The target is a substrate-binding domain-containing protein from Thiomicrorhabdus.

Target sequence: MSSLFALCISAFILCSPVRADDILLLCNLNSASPITLSSQQLKRIYTMKTRVWSDGTPITVFTLQTSDPVHKLFTQKLLKTNIYQLDRIWNRLTFSGQGRPPIILDTEEEMLANLKETPGAIGYLSGEIDSSKDLHPIQIREP

Starting binder sequence: HPIYDRLNDEVKKISRRRVEDAGIPITEDDLQEQVDDAVGLVSLAEAPSEDNFDKLVSIAVDLAVDKVKELAAQ

A model of the two together, with the target as the first chain:
Amino acid sequence: MSSLFALCISAFILCSPVRADDILLLCNLNSASPITLSSQQLKRIYTMKTRVWSDGTPITVFTLQTSDPVHKLFTQKLLKTNIYQLDRIWNRLTFSGQGRPPIILDTEEEMLANLKETPGAIGYLSGEIDSSKDLHPIQIREP
Amino acid sequence: HPIYDRLNDEVKKISRRRVEDAGIPITEDDLQEQVDDAVGLVSLAEAPSEDNFDKLVSIAVDLAVDKVKELAAQ
């Protein structure tokens, strides 16, 4: 009888999935309504092809380090590319002088702090945040 | 990572020829953008190796060229 309880606990732990909605995409804009982007619009922002918001505010792009699991999930699920291809794109921008590669941050705490203090910032976190006046979730419109 | 660089370069070369043959004007920057998107998608679905290289090139070229044609029709 006691061994059945142990098996149930083990099965519960193994059945805890990582959900794609655990990545929260955020921006710092003074907007009254939710912001929606297509997957292609998000790709253009993160590859520096789109450099201003529709209101003219410059976009400041933050990422976590390439080794961070949250960055891997963001790249795979939202940008729909692999980390090596993304690094190639950012290196090309740096060497060509055509743009500013994203600002790389060490932790999600740094990500949240930099998002709050930087008008026009975009970034991501795992999980949910407490509401902030200037931080807005971005919805990704699927085709 | 050498195989990713080779994949991107080969896809770009073939895609440029096909776009030029179709008479569609495109800048090098816009072509590179579509090639990057296609290679990223294809290599996410299947990790590049010497065994699948030609297959991945073919798929990525079709994706990139189709996207270029789609954008030109808008």

All structures and outcomes here are computed predictions, not measurements, and real binding may differ.

## Step 1: Glu33 and Gly40

Changing the binder's glutamate 33 to lysine and glycine 40 to phenylalanine is expected to give a far weaker binder. In helix 2 of the starting design, Glu33 forms a salt bridge with target Arg44, while Gly40 grazes target Lys80, Thr81, Asn82 and Gln85. The variant cannot be placed reliably. Charge repulsion and crowding are both plausible causes, and the start remains the incumbent.

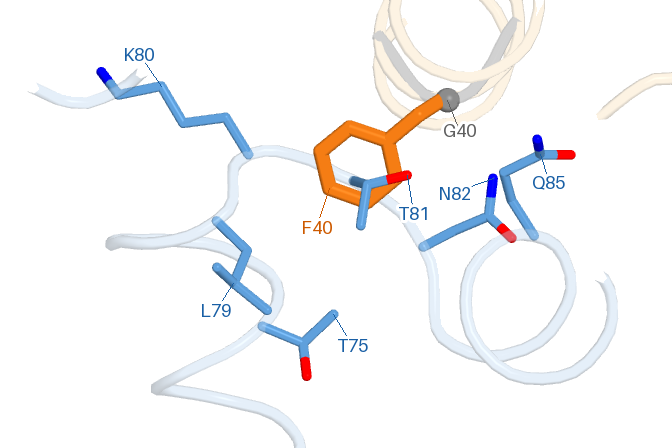
Binder glycine 40 to phenylalanine, overlaid on the earlier pose, with the old residue gray, the new orange, and target residues including Thr81, Asn82 and Gln85 blue. The close-ups each come from a single predicted structure, whose polar contacts are dashed; the text follows the consensus of the predictions, so the two can differ.

## Step 2: Asp36 and Leu44

With aspartate 36 to tryptophan and leucine 44 to valine, expected binding is about the same, so the incumbent stays. Binder Trp36 gives up a salt bridge to target Arg92 but lies against Arg88, Ile89 and Arg92, and Val44 no longer reaches target Lys80. Several polar contacts shift elsewhere. Broader packing may offset the losses.

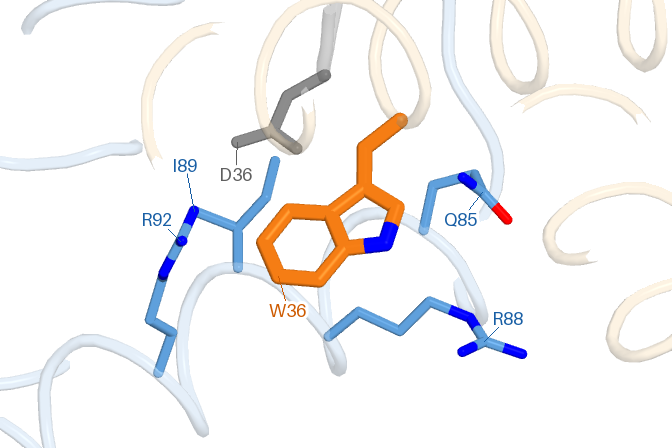
Binder aspartate 36 to tryptophan, beside target Gln85, Arg88, Ile89 and Arg92.

## Step 3: Asn8 and Ser43

A far weaker binder is expected from asparagine 8 to tryptophan with serine 43 to leucine. The incumbent's Asn8, in helix 1, rests against target Arg88, and its Ser43 just reaches target Asn82. The variant has no dependable pose, perhaps because one or both larger side chains fit these polar surroundings poorly.

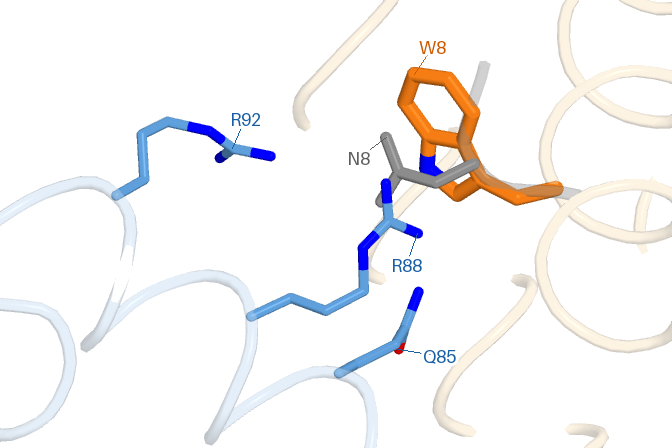
Binder asparagine 8 to tryptophan, with target Gln85, Arg88 and Arg92.

## Step 4: Gly40

Glycine 40 to leucine, on its own, is expected to make a much weaker binder. Glycine's light contact with the target's Lys80 to Asn82 loop gives way to an uncertain placement of the whole binder. Helix 2 probably passes too close to that loop to leave room for a large side chain.

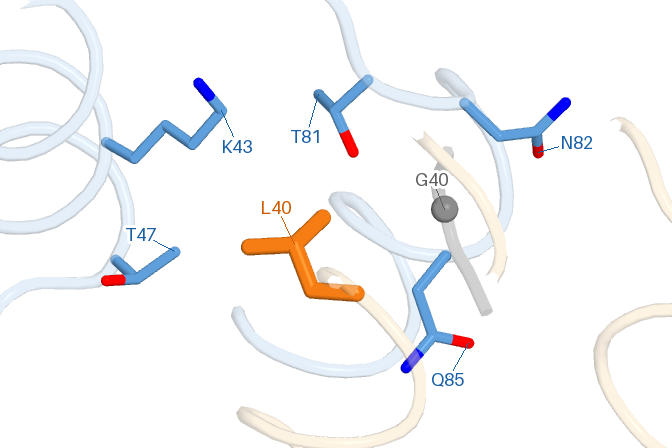
Binder glycine 40 to leucine, with target Lys43, Thr47, Thr81, Asn82 and Gln85.

## Step 5: Asp37

The design carrying aspartate 37 to tyrosine is expected to be a weaker binder. Asp37, on binder helix 2, hydrogen bonds to target Gln40, whereas the variant yields no trustworthy complex. A long aromatic side chain is unlikely to reproduce the geometry of that short polar contact.

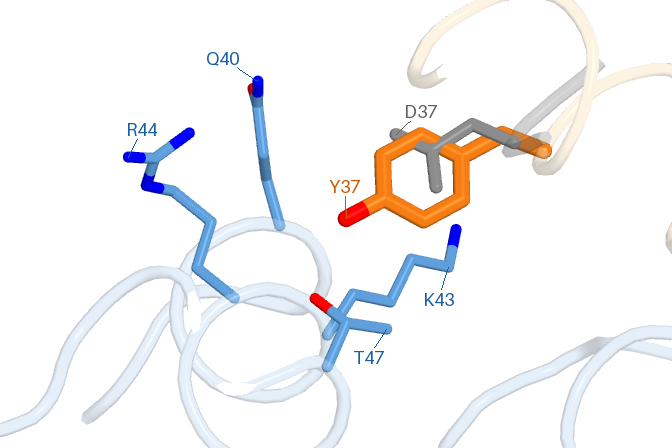
Binder aspartate 37 to tyrosine, near target Gln40, Lys43, Arg44 and Thr47.

## Step 6: Glu10 and Gly40

Pairing glutamate 10 to lysine with glycine 40 to phenylalanine is expected to produce a far weaker binder. Binder Glu10 has no consistent target contact, and the variant's pose is unresolved. Lysine may contribute, but step 4 suggests that bulk at binder position 40 is explanation enough.

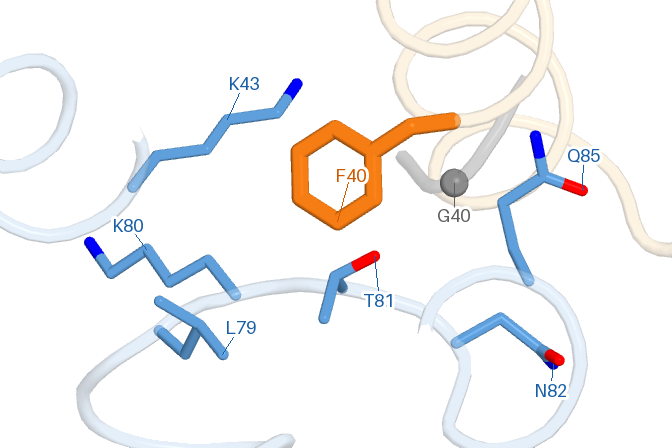
Binder glycine 40 to phenylalanine, with target residues including Lys80, Thr81, Asn82 and Gln85.

## Step 7: Tyr4

After tyrosine 4 to histidine, the design is expected to be a much weaker binder. Tyr4, early in binder helix 1, lies against target Asn82 and Tyr84. With histidine no reliable pose emerges, suggesting that the smaller, more polar ring covers this patch inadequately.

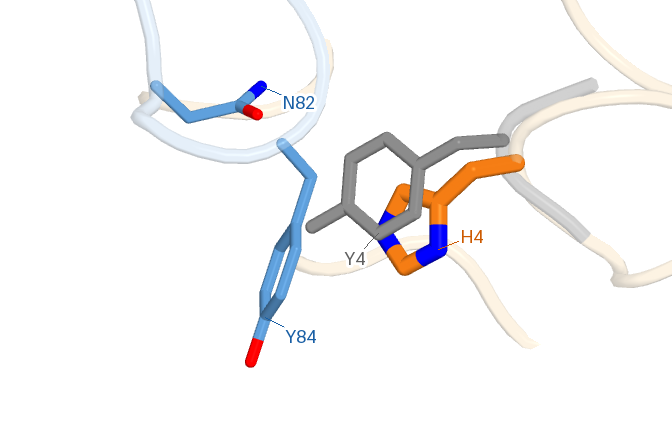
Binder tyrosine 4 to histidine, overlaid on the earlier pose beside target Asn82 and Tyr84.

## Step 8: His1

Histidine 1 to aspartate is expected to leave a far weaker binder. His1, in the binder's opening loop, leans on target Tyr84, and the variant has no well-defined position on the target. A small carboxylate is presumably a poorer partner for that aromatic surface than a ring.

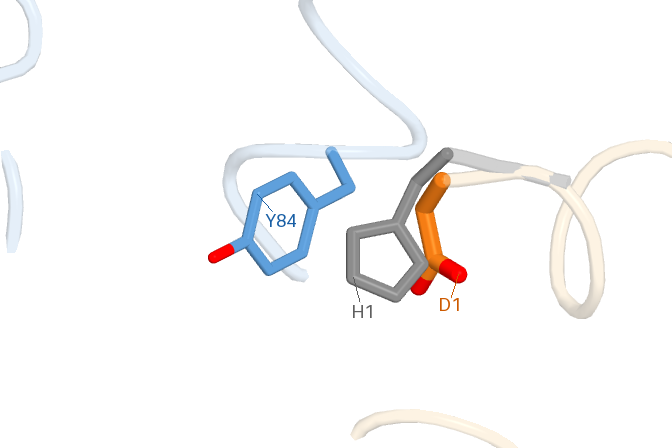
Binder histidine 1 to aspartate, overlaid on the earlier pose beside target Tyr84.

## Step 9: Ala47 and Ala64

Together, alanine 47 to glutamate and alanine 64 to valine are expected to give a stronger binder, which becomes the incumbent. Neither alanine touches the target consistently. Glu47, in a binder loop, now brushes target Asn82, while Val64 in helix 3 stays off the interface. Added negative charge may suit this basic site, or valine may improve internal packing, but neither replacement is tested alone.

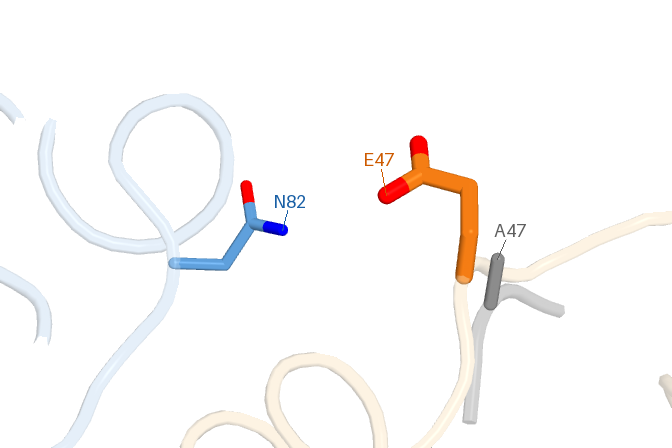
Binder alanine 47 to glutamate, near target Asn82.

## Step 10: Asp36

A much weaker binder is expected from aspartate 36 to alanine. Binder Asp36 hydrogen bonds to target Gln85, lies against Ile89 and pairs with Arg92; the alanine variant cannot be positioned with confidence. Given that tryptophan is tolerated in step 2, the position seems to need either the salt bridge or extensive packing, and alanine supplies neither.

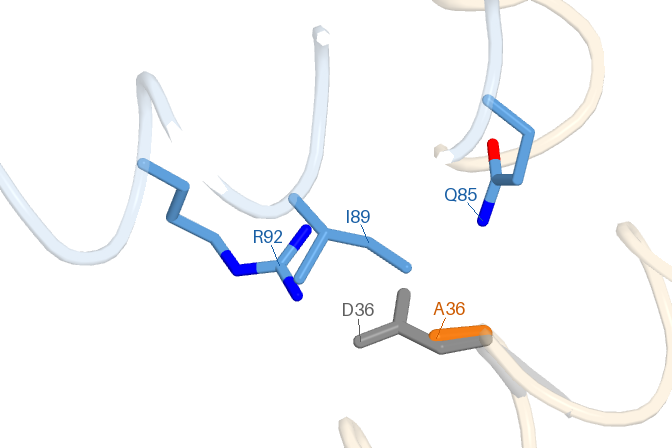
Binder aspartate 36 to alanine, overlaid on the earlier pose with target Gln85, Ile89 and Arg92.

## Step 11: Val19

Valine 19 to isoleucine is expected to make a stronger binder and is carried forward. Neither residue at this helix 1 position has a lasting target contact, so the contacts do not explain the gain. The extra methylene might fill space within the binder.

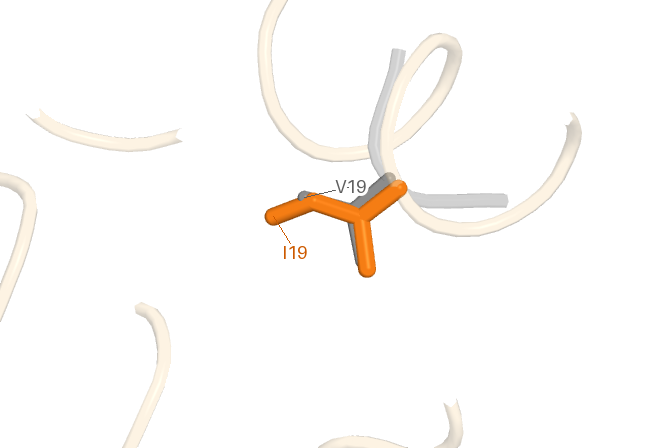
Binder valine 19 to isoleucine, with no target residue close enough to draw.

## Step 12: Asp5 and Asp36

Combining aspartate 5 to phenylalanine with aspartate 36 to glutamine gives what is expected to be a far weaker binder. The incumbent's Asp5 and Asp36 form salt bridges with target Arg88 and Arg92, respectively. Neutral residues cannot keep those bridges, which may be why no convincing pose appears, though each replacement's share is unknown.

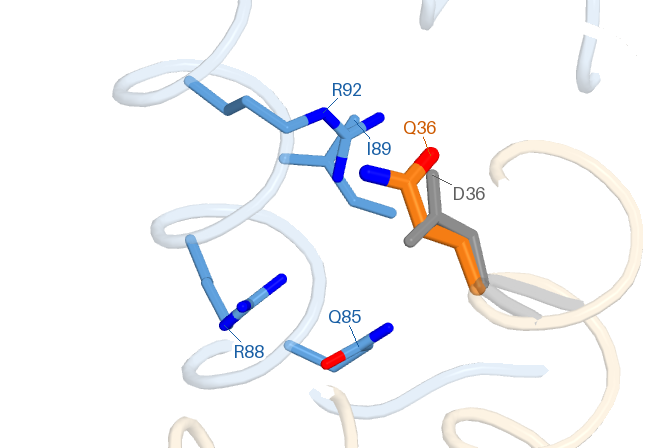
Binder aspartate 36 to glutamine, overlaid on the earlier pose with target Gln85, Arg88, Ile89 and Arg92.

## Step 13: Glu33 and Leu44

With glutamate 33 to isoleucine and leucine 44 to glycine, a much weaker binder is expected. Binder Glu33 engages target Gln40, Arg44 and Lys49, while binder Leu44 nestles against target Gln76, Lys80 and Thr81. The variant's placement is uncertain. Lost charge pairing, lost packing or a helix loosened by glycine could each be responsible.

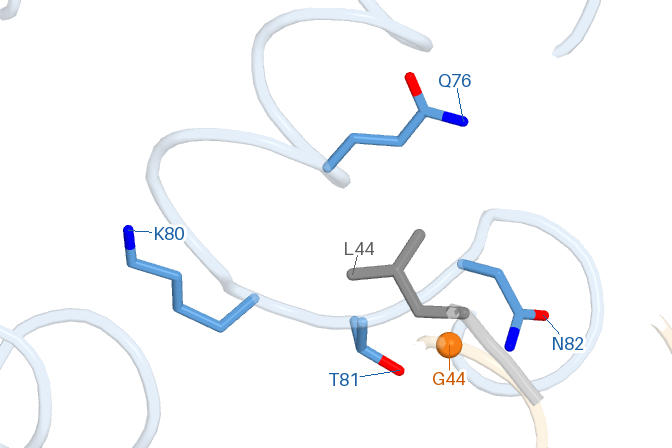
Binder leucine 44 to glycine, with target Gln76, Lys80, Thr81 and Asn82.

## Step 14: Ile59

The variant with isoleucine 59 to threonine is expected to be a stronger binder and takes over as incumbent. This helix 3 position has no regular target contact before or after. Elsewhere, a hydrogen bond that the previous incumbent makes from Ser43 to target Asn82 disappears, so the contacts leave the improvement unexplained.

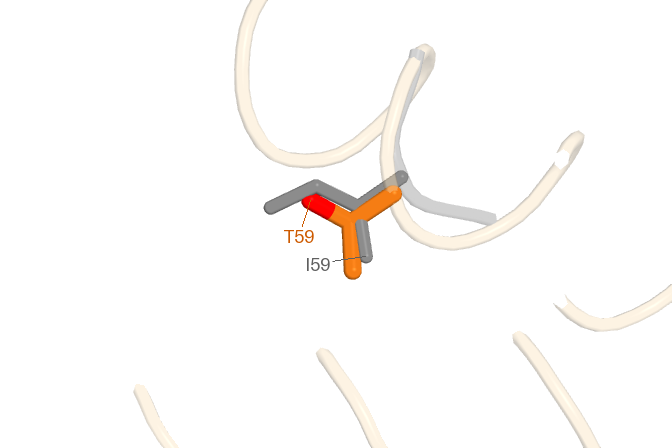
Binder isoleucine 59 to threonine, with no target residue within drawing range.

## Step 15: Asp37

Aspartate 37 to asparagine is expected to yield a far weaker binder. Asparagine could in principle preserve binder Asp37's hydrogen bond to target Gln40, yet no dependable complex results. Since tyrosine also fares poorly here, the negative charge probably matters, plausibly because target Lys43 is nearby.

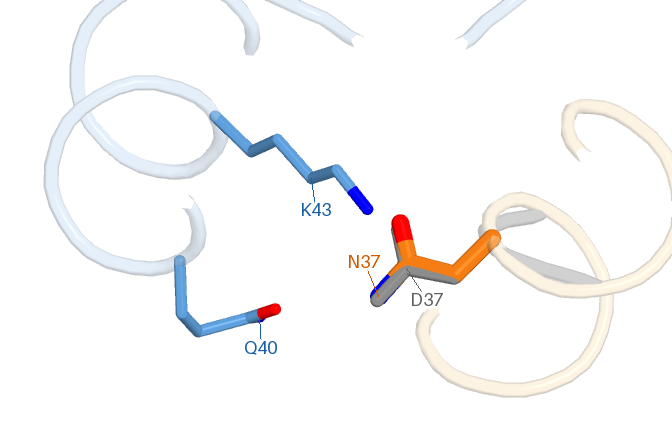
Binder aspartate 37 to asparagine, overlaid on the earlier pose with target Gln40 and Lys43.

## Step 16: Glu20

A weaker binder is expected when glutamate 20 changes to lysine. Neither side chain at this helix 1 position consistently reaches the target, so direct contacts offer no explanation. Reversing the charge may reduce longer-range attraction to the basic site.

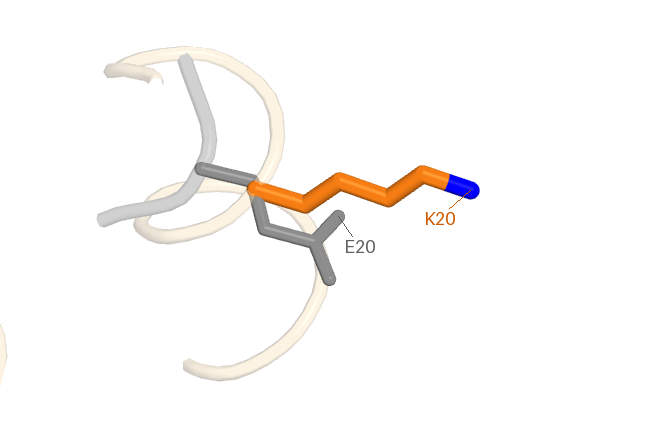
Binder glutamate 20 to lysine, with no target residue near enough to show.

## Step 17: Asn8

Changing asparagine 8 to glutamate is expected to make a much weaker binder. The incumbent's Asn8 hydrogen bonds to target Gln85 and Arg88. The variant adopts a different pose, in which Glu8 forms salt bridges with target Arg44 and Lys49. These apparently fail to compensate for leaving the earlier arrangement, so extra acidity is no general remedy.

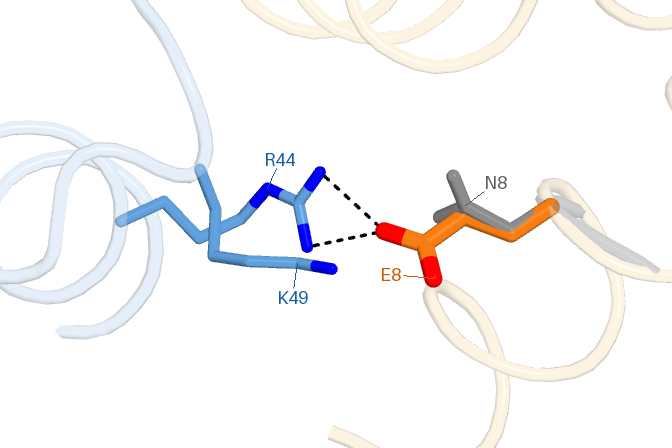
Binder asparagine 8 to glutamate, with the old binder overlaid on the new pose beside target Arg44 and Lys49.

## Step 18: Asn8

With asparagine 8 to leucine, the design is expected to be a far weaker binder. Leu8 rests against target Gln85 but lacks asparagine's hydrogen bonds. Binder Asp9 also loses its salt bridge to target Arg88, and binder Tyr4 its contact with Gln85. New contacts from helix 2 to target Asn82 and Gln85 seem insufficient to replace that network.

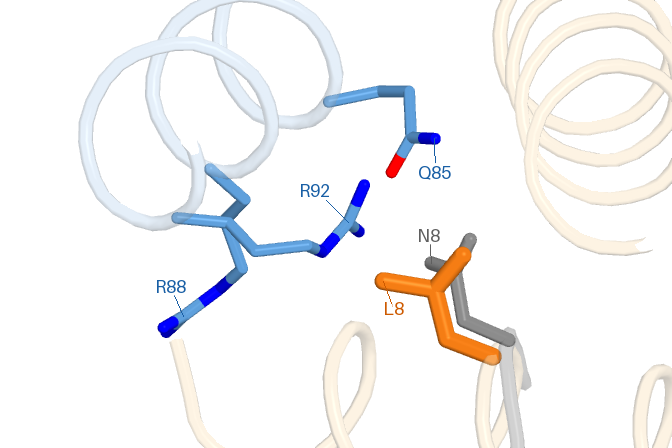
Binder asparagine 8 to leucine, with target Gln85, Arg88 and Arg92.

## Step 19: Lys12

Lysine 12 to leucine is expected to give a stronger binder, and the replacement is kept. This helix 1 position makes no persistent target contact in either form, so any explanation is indirect. Removing a positive charge may ease the approach to the target's arginines, or leucine may stabilize the helix.

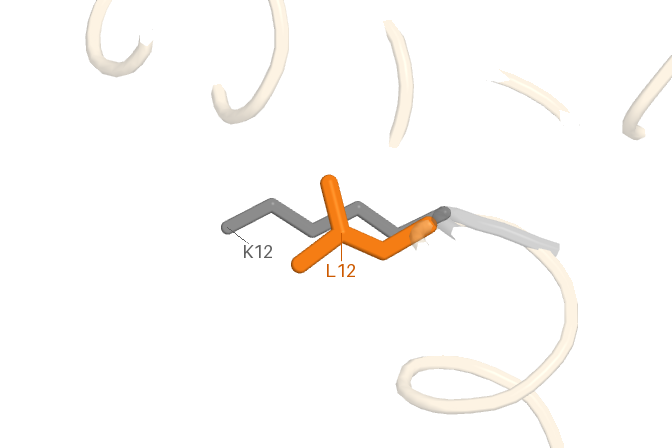
Binder lysine 12 to leucine, with no target residue close enough to draw.

## What the target wants

The best design carries lysine 12 to leucine, valine 19 to isoleucine, alanine 47 to glutamate, isoleucine 59 to threonine and alanine 64 to valine. It is expected to be a far stronger binder than the start, and its interface is predicted with confidence.

Final binder sequence: HPIYDRLNDEVLKISRRRIEDAGIPITEDDLQEQVDDAVGLVSLAEEPSEDNFDKLVSTAVDLVVDKVKELAAQ

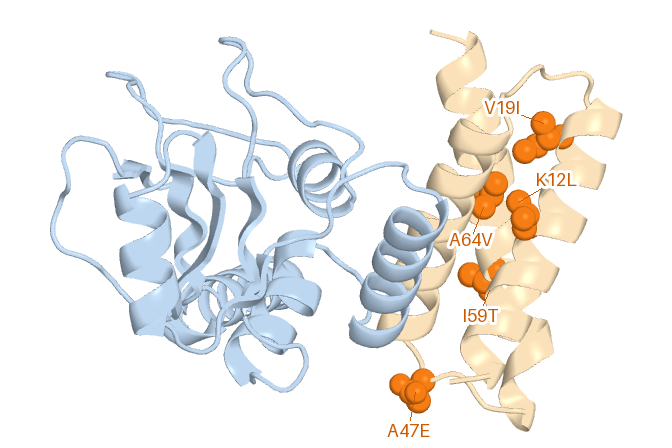
The whole final complex, with the target pale blue, the binder pale orange and side chains that differ from the start as orange spheres.

The predictions favor acidic binder residues facing the target's basic ones: Asp5 and Asp9 with target Arg88, Glu33 with Arg44, Asp36 with Arg92, and Asp37 with Lys43. Single replacements support Asp36 and Asp37 most directly, although tryptophan at 36 is tolerated alongside valine at 44.

They also favor the binder's His1 and Tyr4 rings against target Tyr84, and a neutral hydrogen-bonding Asn8 beside target Gln85. Binder Gln32, Val39 and Leu44 supply further packing, though none is tested alone. Binder position 40 is best left as glycine, close to the target loop.

The changes to avoid, by these predictions, are bulk at binder position 40, loss of charge at 37, alanine at 36, and disruption of the contacts at 1, 4 and 8. Every predicted gain comes from positions with little or no target contact, which favors preserving the binding face and exploring the scaffold around it without adding positive charge.